# Designing a minibinder against an archaeal molybdopterin oxidoreductase

The surface we are looking at belongs to a molybdopterin oxidoreductase from Archaea, and our sequence may represent just one domain of that protein. The patch takes in one side of a helix, the strands beside it and some adjoining loops, with a mixture of greasy, polar and positively charged side chains.

Here is the target: MKNEIICISCPLGCYLTVNHNQNKLKNVIGNRCSLGLNYAKKEILNPERTLTTTVKVSNGNLPLVSVKTSQPIPKNKIFSAMKLLAKIKIDAPVEIGEKIIQNIFDTNANVIATKNIIKMKK

And here is the starting minibinder, 83 residues long: GPSRRELAARAEATADRWAEAFVDDDEREQRRLARRLRRLLRRIARKAPPNSALARMVRQGIAEGEPPFNIFERLKAEVDIDD

In silico complex, binder last:
Amino acid sequence: MKNEIICISCPLGCYLTVNHNQNKLKNVIGNRCSLGLNYAKKEILNPERTLTTTVKVSNGNLPLVSVKTSQPIPKNKIFSAMKLLAKIKIDAPVEIGEKIIQNIFDTNANVIATKNIIKMKK
Amino acid sequence: GPSRRELAARAEATADRWAEAFVDDDEREQRRLARRLRRLLRRIARKAPPNSALARMVRQGIAEGEPPFNIFERLKAEVDIDD
């Protein structure tokens, strides 16, 4: 695979061509310093992404609440996070911004609710 | 027809592919694989006793609109799908 990216590690803004196979770096073309190489390595090898999904809610006006990570997490932790959140059930009420999980998988990201769910009486 | 074990294996592969489509932000593939996983879950539930935890969990998850991926992962954690 080939990616073209612009290094933002310094004011030079080098145009980098990065050859890789999945998560294995083959070579980098266009870097003029070690900062550009390190930048390409991070962008290609450790991509991050915000996770959005749902969590099951008991005793709420809706059976599911939407959640997201408070900041991007490594792509290689997305699958594990989805599996964990699929198994969690929380009790209403749920407020927007409520921390469902703090510091998921040591990423410094929290999983927070993005919707209010009110408690149904019975 | 395929056994419950075979259906469970297909569901596992489908769930993994759905997760990959999710990570890749491929919405069309996500929808396609979610529909396939839902169908597989229904088939698995039909091969289980109607009063079983497995059958109830599938019916409830579908009725609640739970994503098929979440239903399947919960089943794996709480019941023996291969049984």

Every structure here is a prediction, and every verdict on binding comes from assessing those computed interfaces, with nothing measured. A script picks each change and applies it to the best design so far, which we call the parent sequence. At the outset, the model cannot place the binder on the target with any confidence.

## The first helix

We begin with A19->F, which underperforms the starting sequence in silico. It replaces a methyl group in the binder's first helix with a large aromatic ring. Neither version docks convincingly, so we have no reliable contacts to explain the difference. We keep alanine.

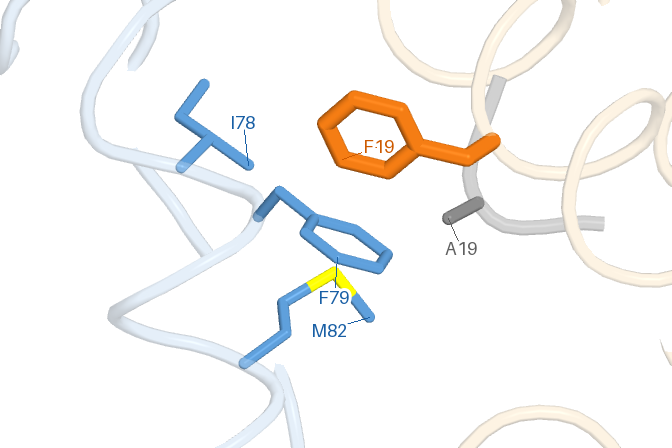
A19->F near target residues I78, F79 and M82, with the old side chain in gray, the new one in orange and the target's residues in blue. These views use one predicted model apiece and draw its polar contacts as dashes; a bond that most other predictions lack is treated as absent in the text.

Three residues along, F22->Y is predicted to improve binding greatly. Where we had no dependable arrangement, we now have a defined interface. The binder's Y22 lies against target residues R49, L51, I78 and M82. It forms hydrogen bonds with both the side chain and the backbone of the target's T52, and there is a backbone hydrogen bond with the target's R49 as well.

Tyrosine differs from phenylalanine by a single hydroxyl. A reasonable inference is that the ring suits the greasy patch while the hydroxyl, by finding polar partners at its edge, fixes the ring in one place. This design becomes the parent sequence.

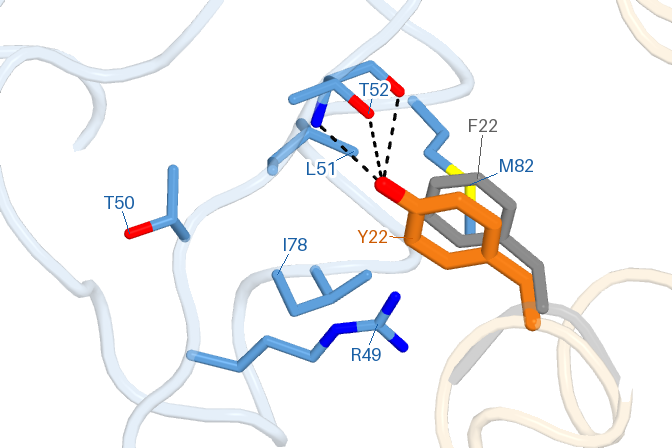
F22->Y among target residues R49, T50, L51, T52, I78 and M82.

## The charged edges

With E64->R, in the third helix, the binder is far less likely to bind, by the model. The parent's glutamate makes a salt bridge with the target's K56 and rests against its P63. Arginine would bring a positive charge up to that lysine, and the model no longer finds a trustworthy placement. Repulsion is a likely contributor, and the glutamate stays.

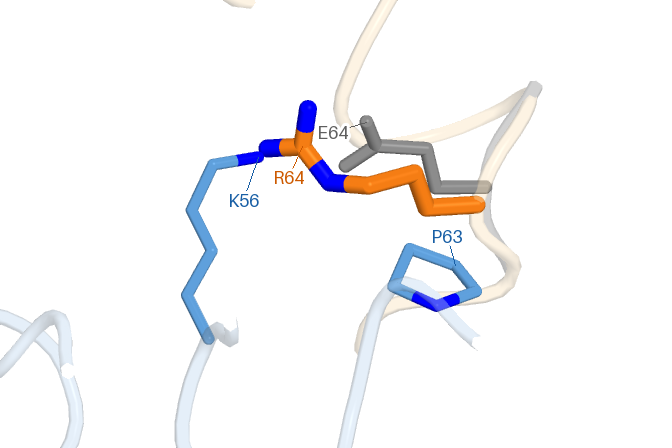
E64->R beside target residues K56 and P63, with the variant laid onto the earlier design's pose.

Now take D25->G, which underperforms badly in silico. The binder's D25 sits in the loop after the first helix and pairs with the target's R49. Glycine has no side chain to offer the arginine, and it also makes a loop more flexible. Either effect could explain why the docking becomes uncertain, so we hold on to aspartate.

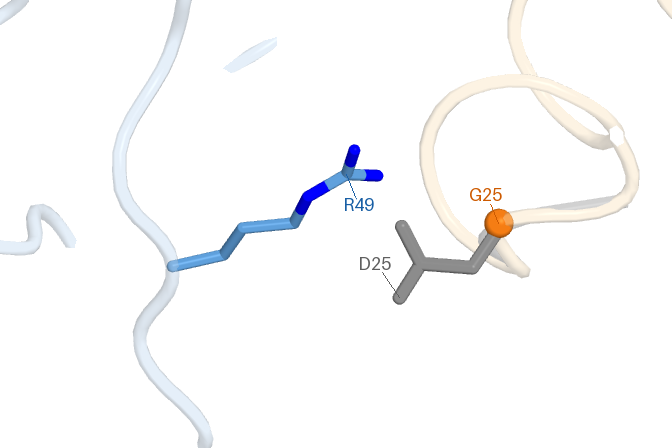
D25->G and target residue R49, with the variant superimposed on the earlier design's pose.

## The fourth helix

The change N70->Y is predicted to impair binding severely. In the parent sequence, this asparagine hydrogen bonds to the backbone of the target's T54, on a strand, and touches A86 on the target's helix. With tyrosine there is no convincing complex. A short amide can reach an exposed backbone group in tight quarters, where a large ring probably cannot do the same job. We retain N70.

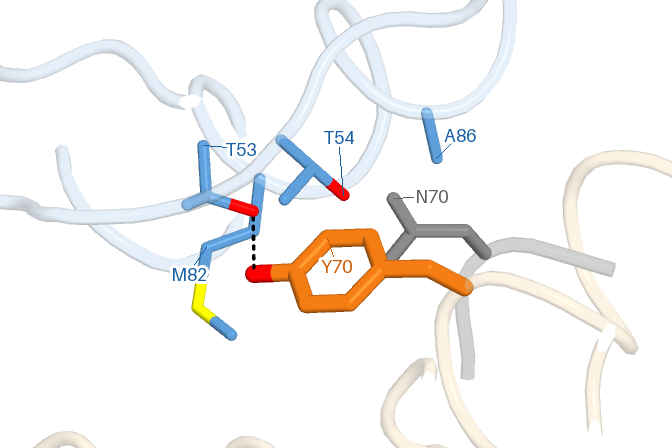
N70->Y with target residues T53, T54, M82 and A86.

One helical turn away, E73->Y outperforms the parent sequence in silico. The glutamate lies against the target's K83 and A86 without forming a salt bridge, and the tyrosine keeps only the K83 contact. Elsewhere, the binder's D16 comes to rest on the target's F79, and the binder's K76 no longer sits close to the like charge of the target's K83.

An aromatic ring makes a good surface for the long carbon chain of a lysine. The gain may come from that, from the eased repulsion or from the new contact at F79, and we cannot separate them. We carry Y73 forward along with Y22.

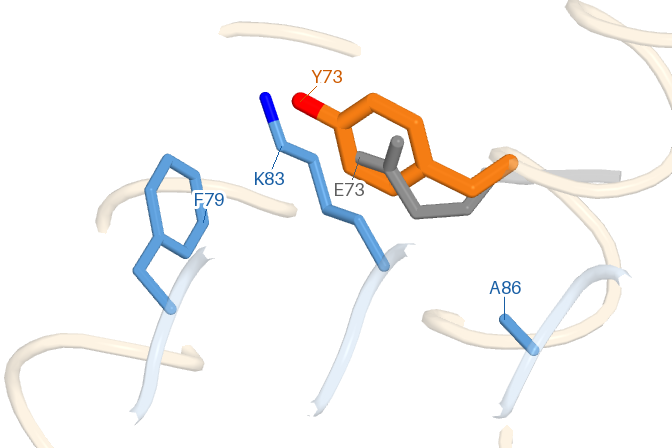
E73->Y next to target residues F79, K83 and A86.

## Around the third helix and the target's helical face

Back at binder position 64, E64->D makes the design much less likely to bind, by the model. Aspartate keeps the negative charge and is only one methylene shorter, yet the model loses its grip on where the binder belongs. Charge alone is evidently not enough. The parent's glutamate may need its full length to reach the target's K56 and cover P63, and we leave it in place.

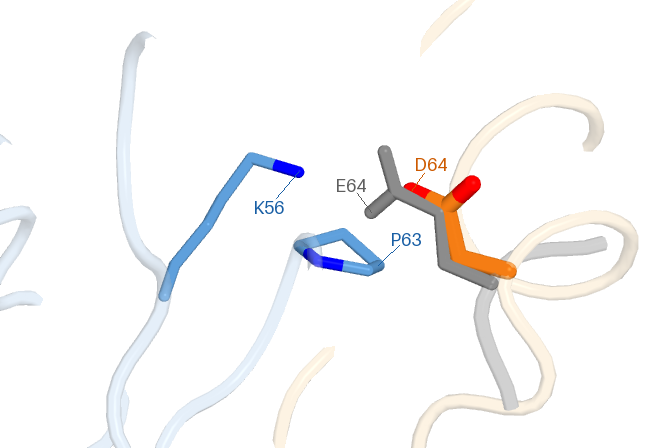
E64->D by target residues K56 and P63, with the variant laid onto the earlier design's pose.

For F69->A, the prediction is a large impairment of binding. The binder's F69 projects from the fourth helix onto the target's F79, M82 and K83. Cutting it back to a methyl removes most of that nonpolar surface, which plausibly explains why no reliable docking survives. The parent sequence stands.

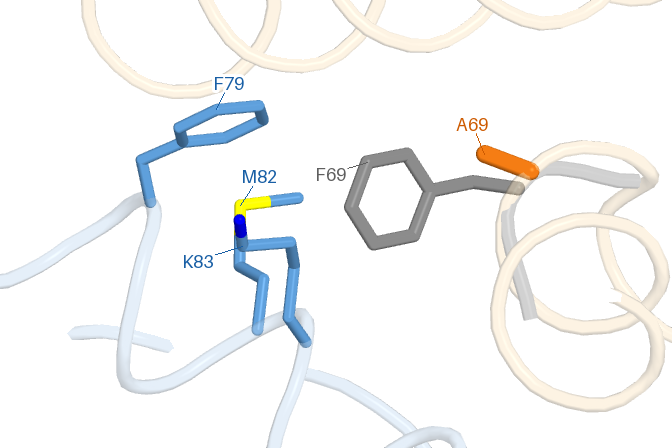
F69->A facing target residues F79, M82 and K83, with the variant overlaid on the earlier design's pose.

The design with Q60->Y underperforms by a wide margin in silico. The glutamine, in the third helix, only grazes the target's K56. Tyrosine settles against the target's L62 and P63, but the binder shifts and its D16 loses touch with the target's F79. A new local contact seems to come at the expense of the fit as a whole. We stay with glutamine.

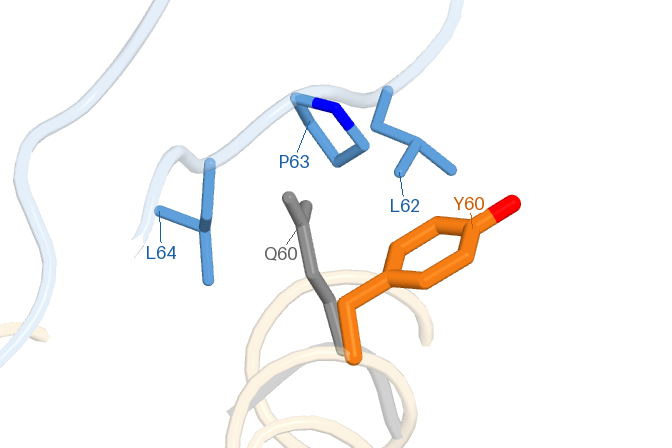
Q60->Y near target residues L62, P63 and L64, with the old binder laid onto the new pose.

Next comes F69->K, and by the model it is far less likely to bind. Lysine replaces the ring that covers the target's F79, M82 and K83 with a flexible chain, and the binder's position again becomes uncertain. A positive charge is presumably a poor match for two hydrophobic residues and another lysine. We do not keep it.

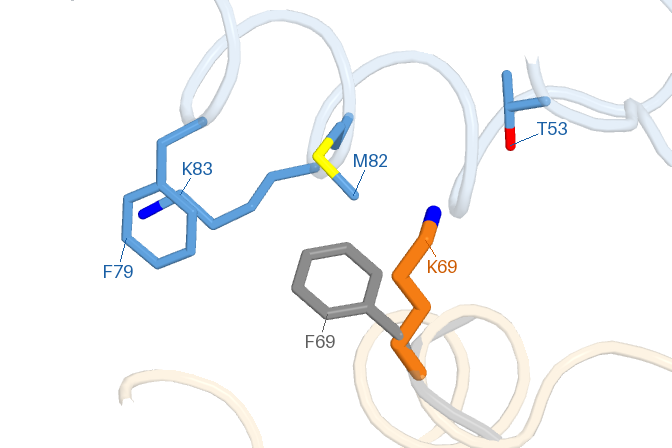
F69->K with target residues T53, F79, M82 and K83, the variant superimposed on the earlier design's pose.

What about F69->L? It is predicted to impair binding sharply. Leucine still touches the target's F79 and M82, but it loses K83, and the binder adopts a different orientation. Taken with alanine and lysine, this suggests that being hydrophobic is insufficient here and that the broad, flat shape of the ring matters. Phenylalanine remains.

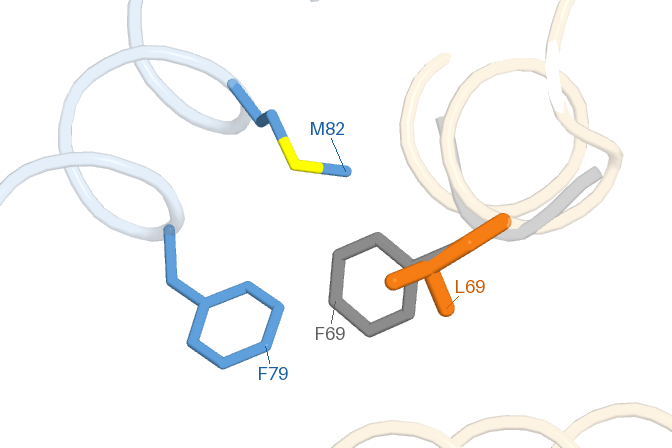
F69->L against target residues F79 and M82, with the old binder laid onto the new pose.

With E64->F, we have a design that underperforms in silico. The ring keeps the contact with the target's P63 and gives up the salt bridge to K56. Two interactions appear elsewhere: a salt bridge from the binder's D24 to the target's K75, and a hydrogen bond from the binder's N70 to the target's T54.

Notice that this setback is milder than those with arginine or aspartate. The complex can evidently form without the K56 salt bridge, perhaps provided that the side chain covers the proline and brings no positive charge. Glutamate offers both the packing and the charge pair, and it stays in the parent sequence.

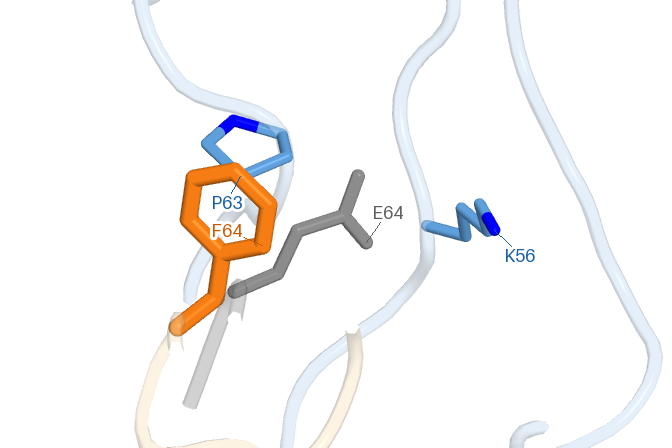
E64->F alongside target residues K56 and P63.

In the neighbouring binder loop, E66->M is predicted to impair binding heavily. The glutamate rests on the target's L64, so methionine might seem a natural partner, yet the model cannot settle on a complex. That contact does not explain the result. The negative charge may help near a lysine-rich surface, but this is a guess. We keep E66.

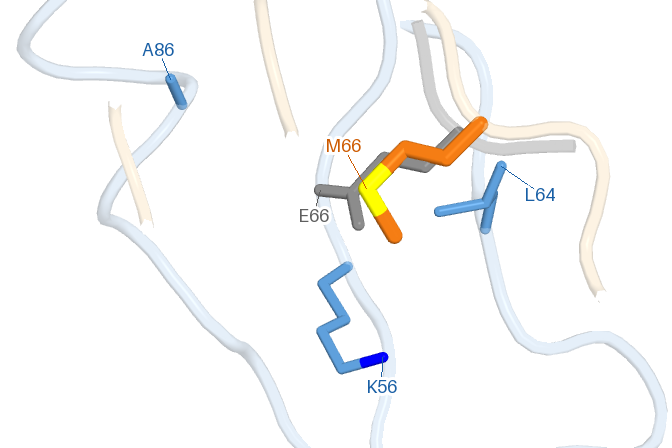
E66->M and target residues K56, L64 and A86, with the variant overlaid on the earlier design's pose.

## Where the first helix ends

The change V23->I yields a binder that is more likely to bind, by the model. Both valine and isoleucine lie against the target's K75 and I78, although a backbone hydrogen bond with the target's R49 disappears. Isoleucine keeps valine's branched shape and adds one carbon, so it may fill this spot more snugly; the contacts alone do not account for the gain. I23 joins Y22 and Y73 in the parent sequence.

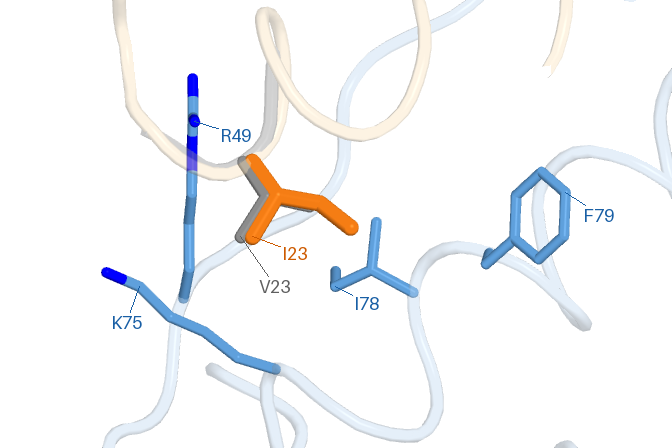
V23->I among target residues R49, K75, I78 and F79.

Next door, Y22->N underperforms the new parent sequence in silico. Tyrosine spans the target's L51, I78 and M82 and makes its hydrogen bonds to T52. Asparagine can form hydrogen bonds too, but here it merely brushes M82. Recall that phenylalanine has the ring without the polar tip. Together, the two comparisons suggest that this position needs both, so tyrosine stays.

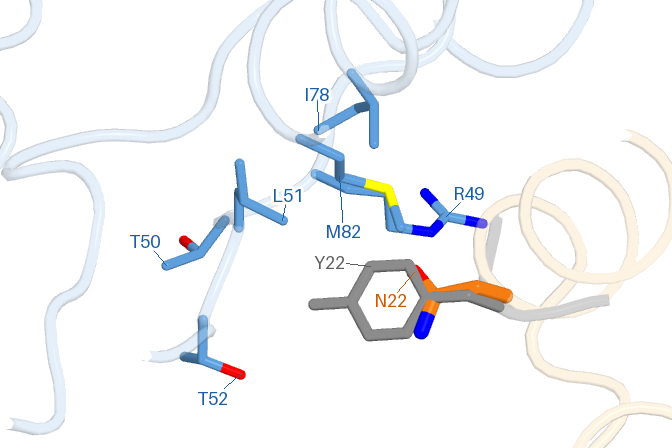
Y22->N with target residues R49, T50, L51, T52, I78 and M82.

## Along the fourth helix

By the model, N70->L makes the design much less likely to bind. Leucine is close to asparagine in size, but its side chain cannot hydrogen bond to the backbone of the target's T54. The binder takes up a different position, with its L70 against the target's F105, outside the original patch. Since tyrosine also does poorly, the likely requirement is a side chain that is both compact and polar. We keep asparagine.

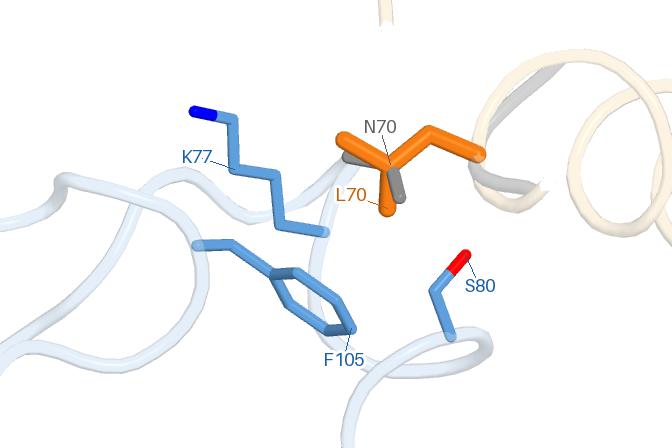
N70->L near target residues K77, S80 and F105, with the old binder laid onto the new pose.

Two turns along, A77->S performs about the same as the parent sequence in silico. Alanine and serine both touch the target's K87, and the hydroxyl gains no hydrogen bond across the interface. Either small residue seems to be tolerated, and the parent sequence keeps its alanine.

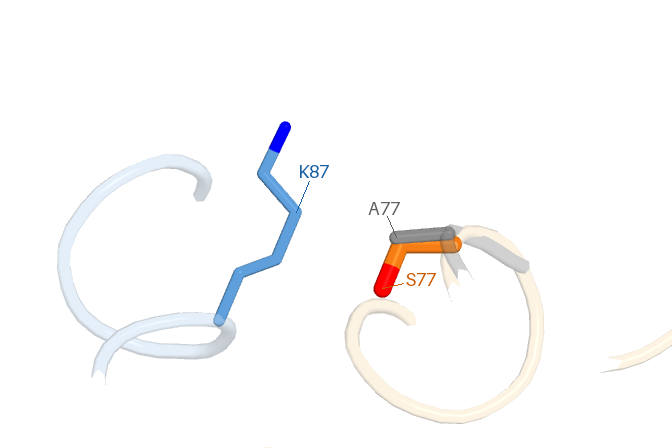
A77->S beside target residue K87.

## The whole interface

The best design overall carries F22->Y/V23->I/E73->Y. It far outperforms the starting sequence in silico, and the model places it on the target with confidence.

Its sequence is: GPSRRELAARAEATADRWAEAYIDDDEREQRRLARRLRRLLRRIARKAPPNSALARMVRQGIAEGEPPFNIFYRLKAEVDIDD

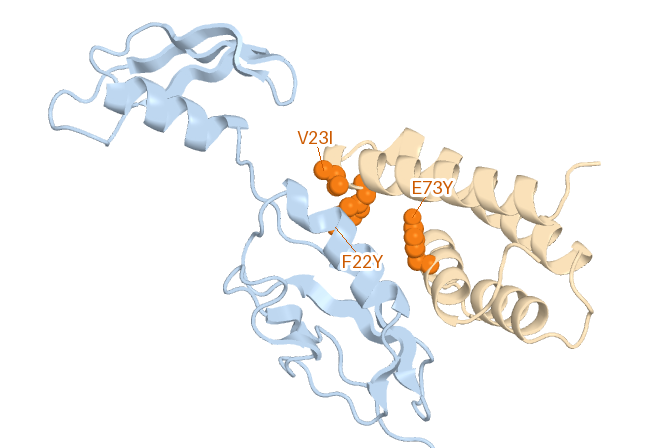
The whole final complex, with the target in pale blue, the binder in pale orange and the side chains that differ from the start as orange spheres.

So what does this target want? The predictions favor a nonpolar centre over its L51, I78, F79 and M82. On the binder, that means tyrosine at 22, with a hydroxyl that reaches the target's T52, phenylalanine at 69 and isoleucine at 23. The binder's D16, W18 and A19 also touch this patch, while tyrosine at 73 and a small residue at 77 meet the target's K83 and K87.

Around that centre, the predictions favor well-placed polar groups on the binder: asparagine at 70 for the backbone of the target's T54, aspartate at 25 for its R49, a full-length glutamate at 64 for its K56 and P63, and another glutamate at 66. They argue against positive charges at binder positions 64 and 69, against giving up the rings at 22 and 69, and against assuming that a bulkier or greasier residue will help at 19, 60, 66 or 70.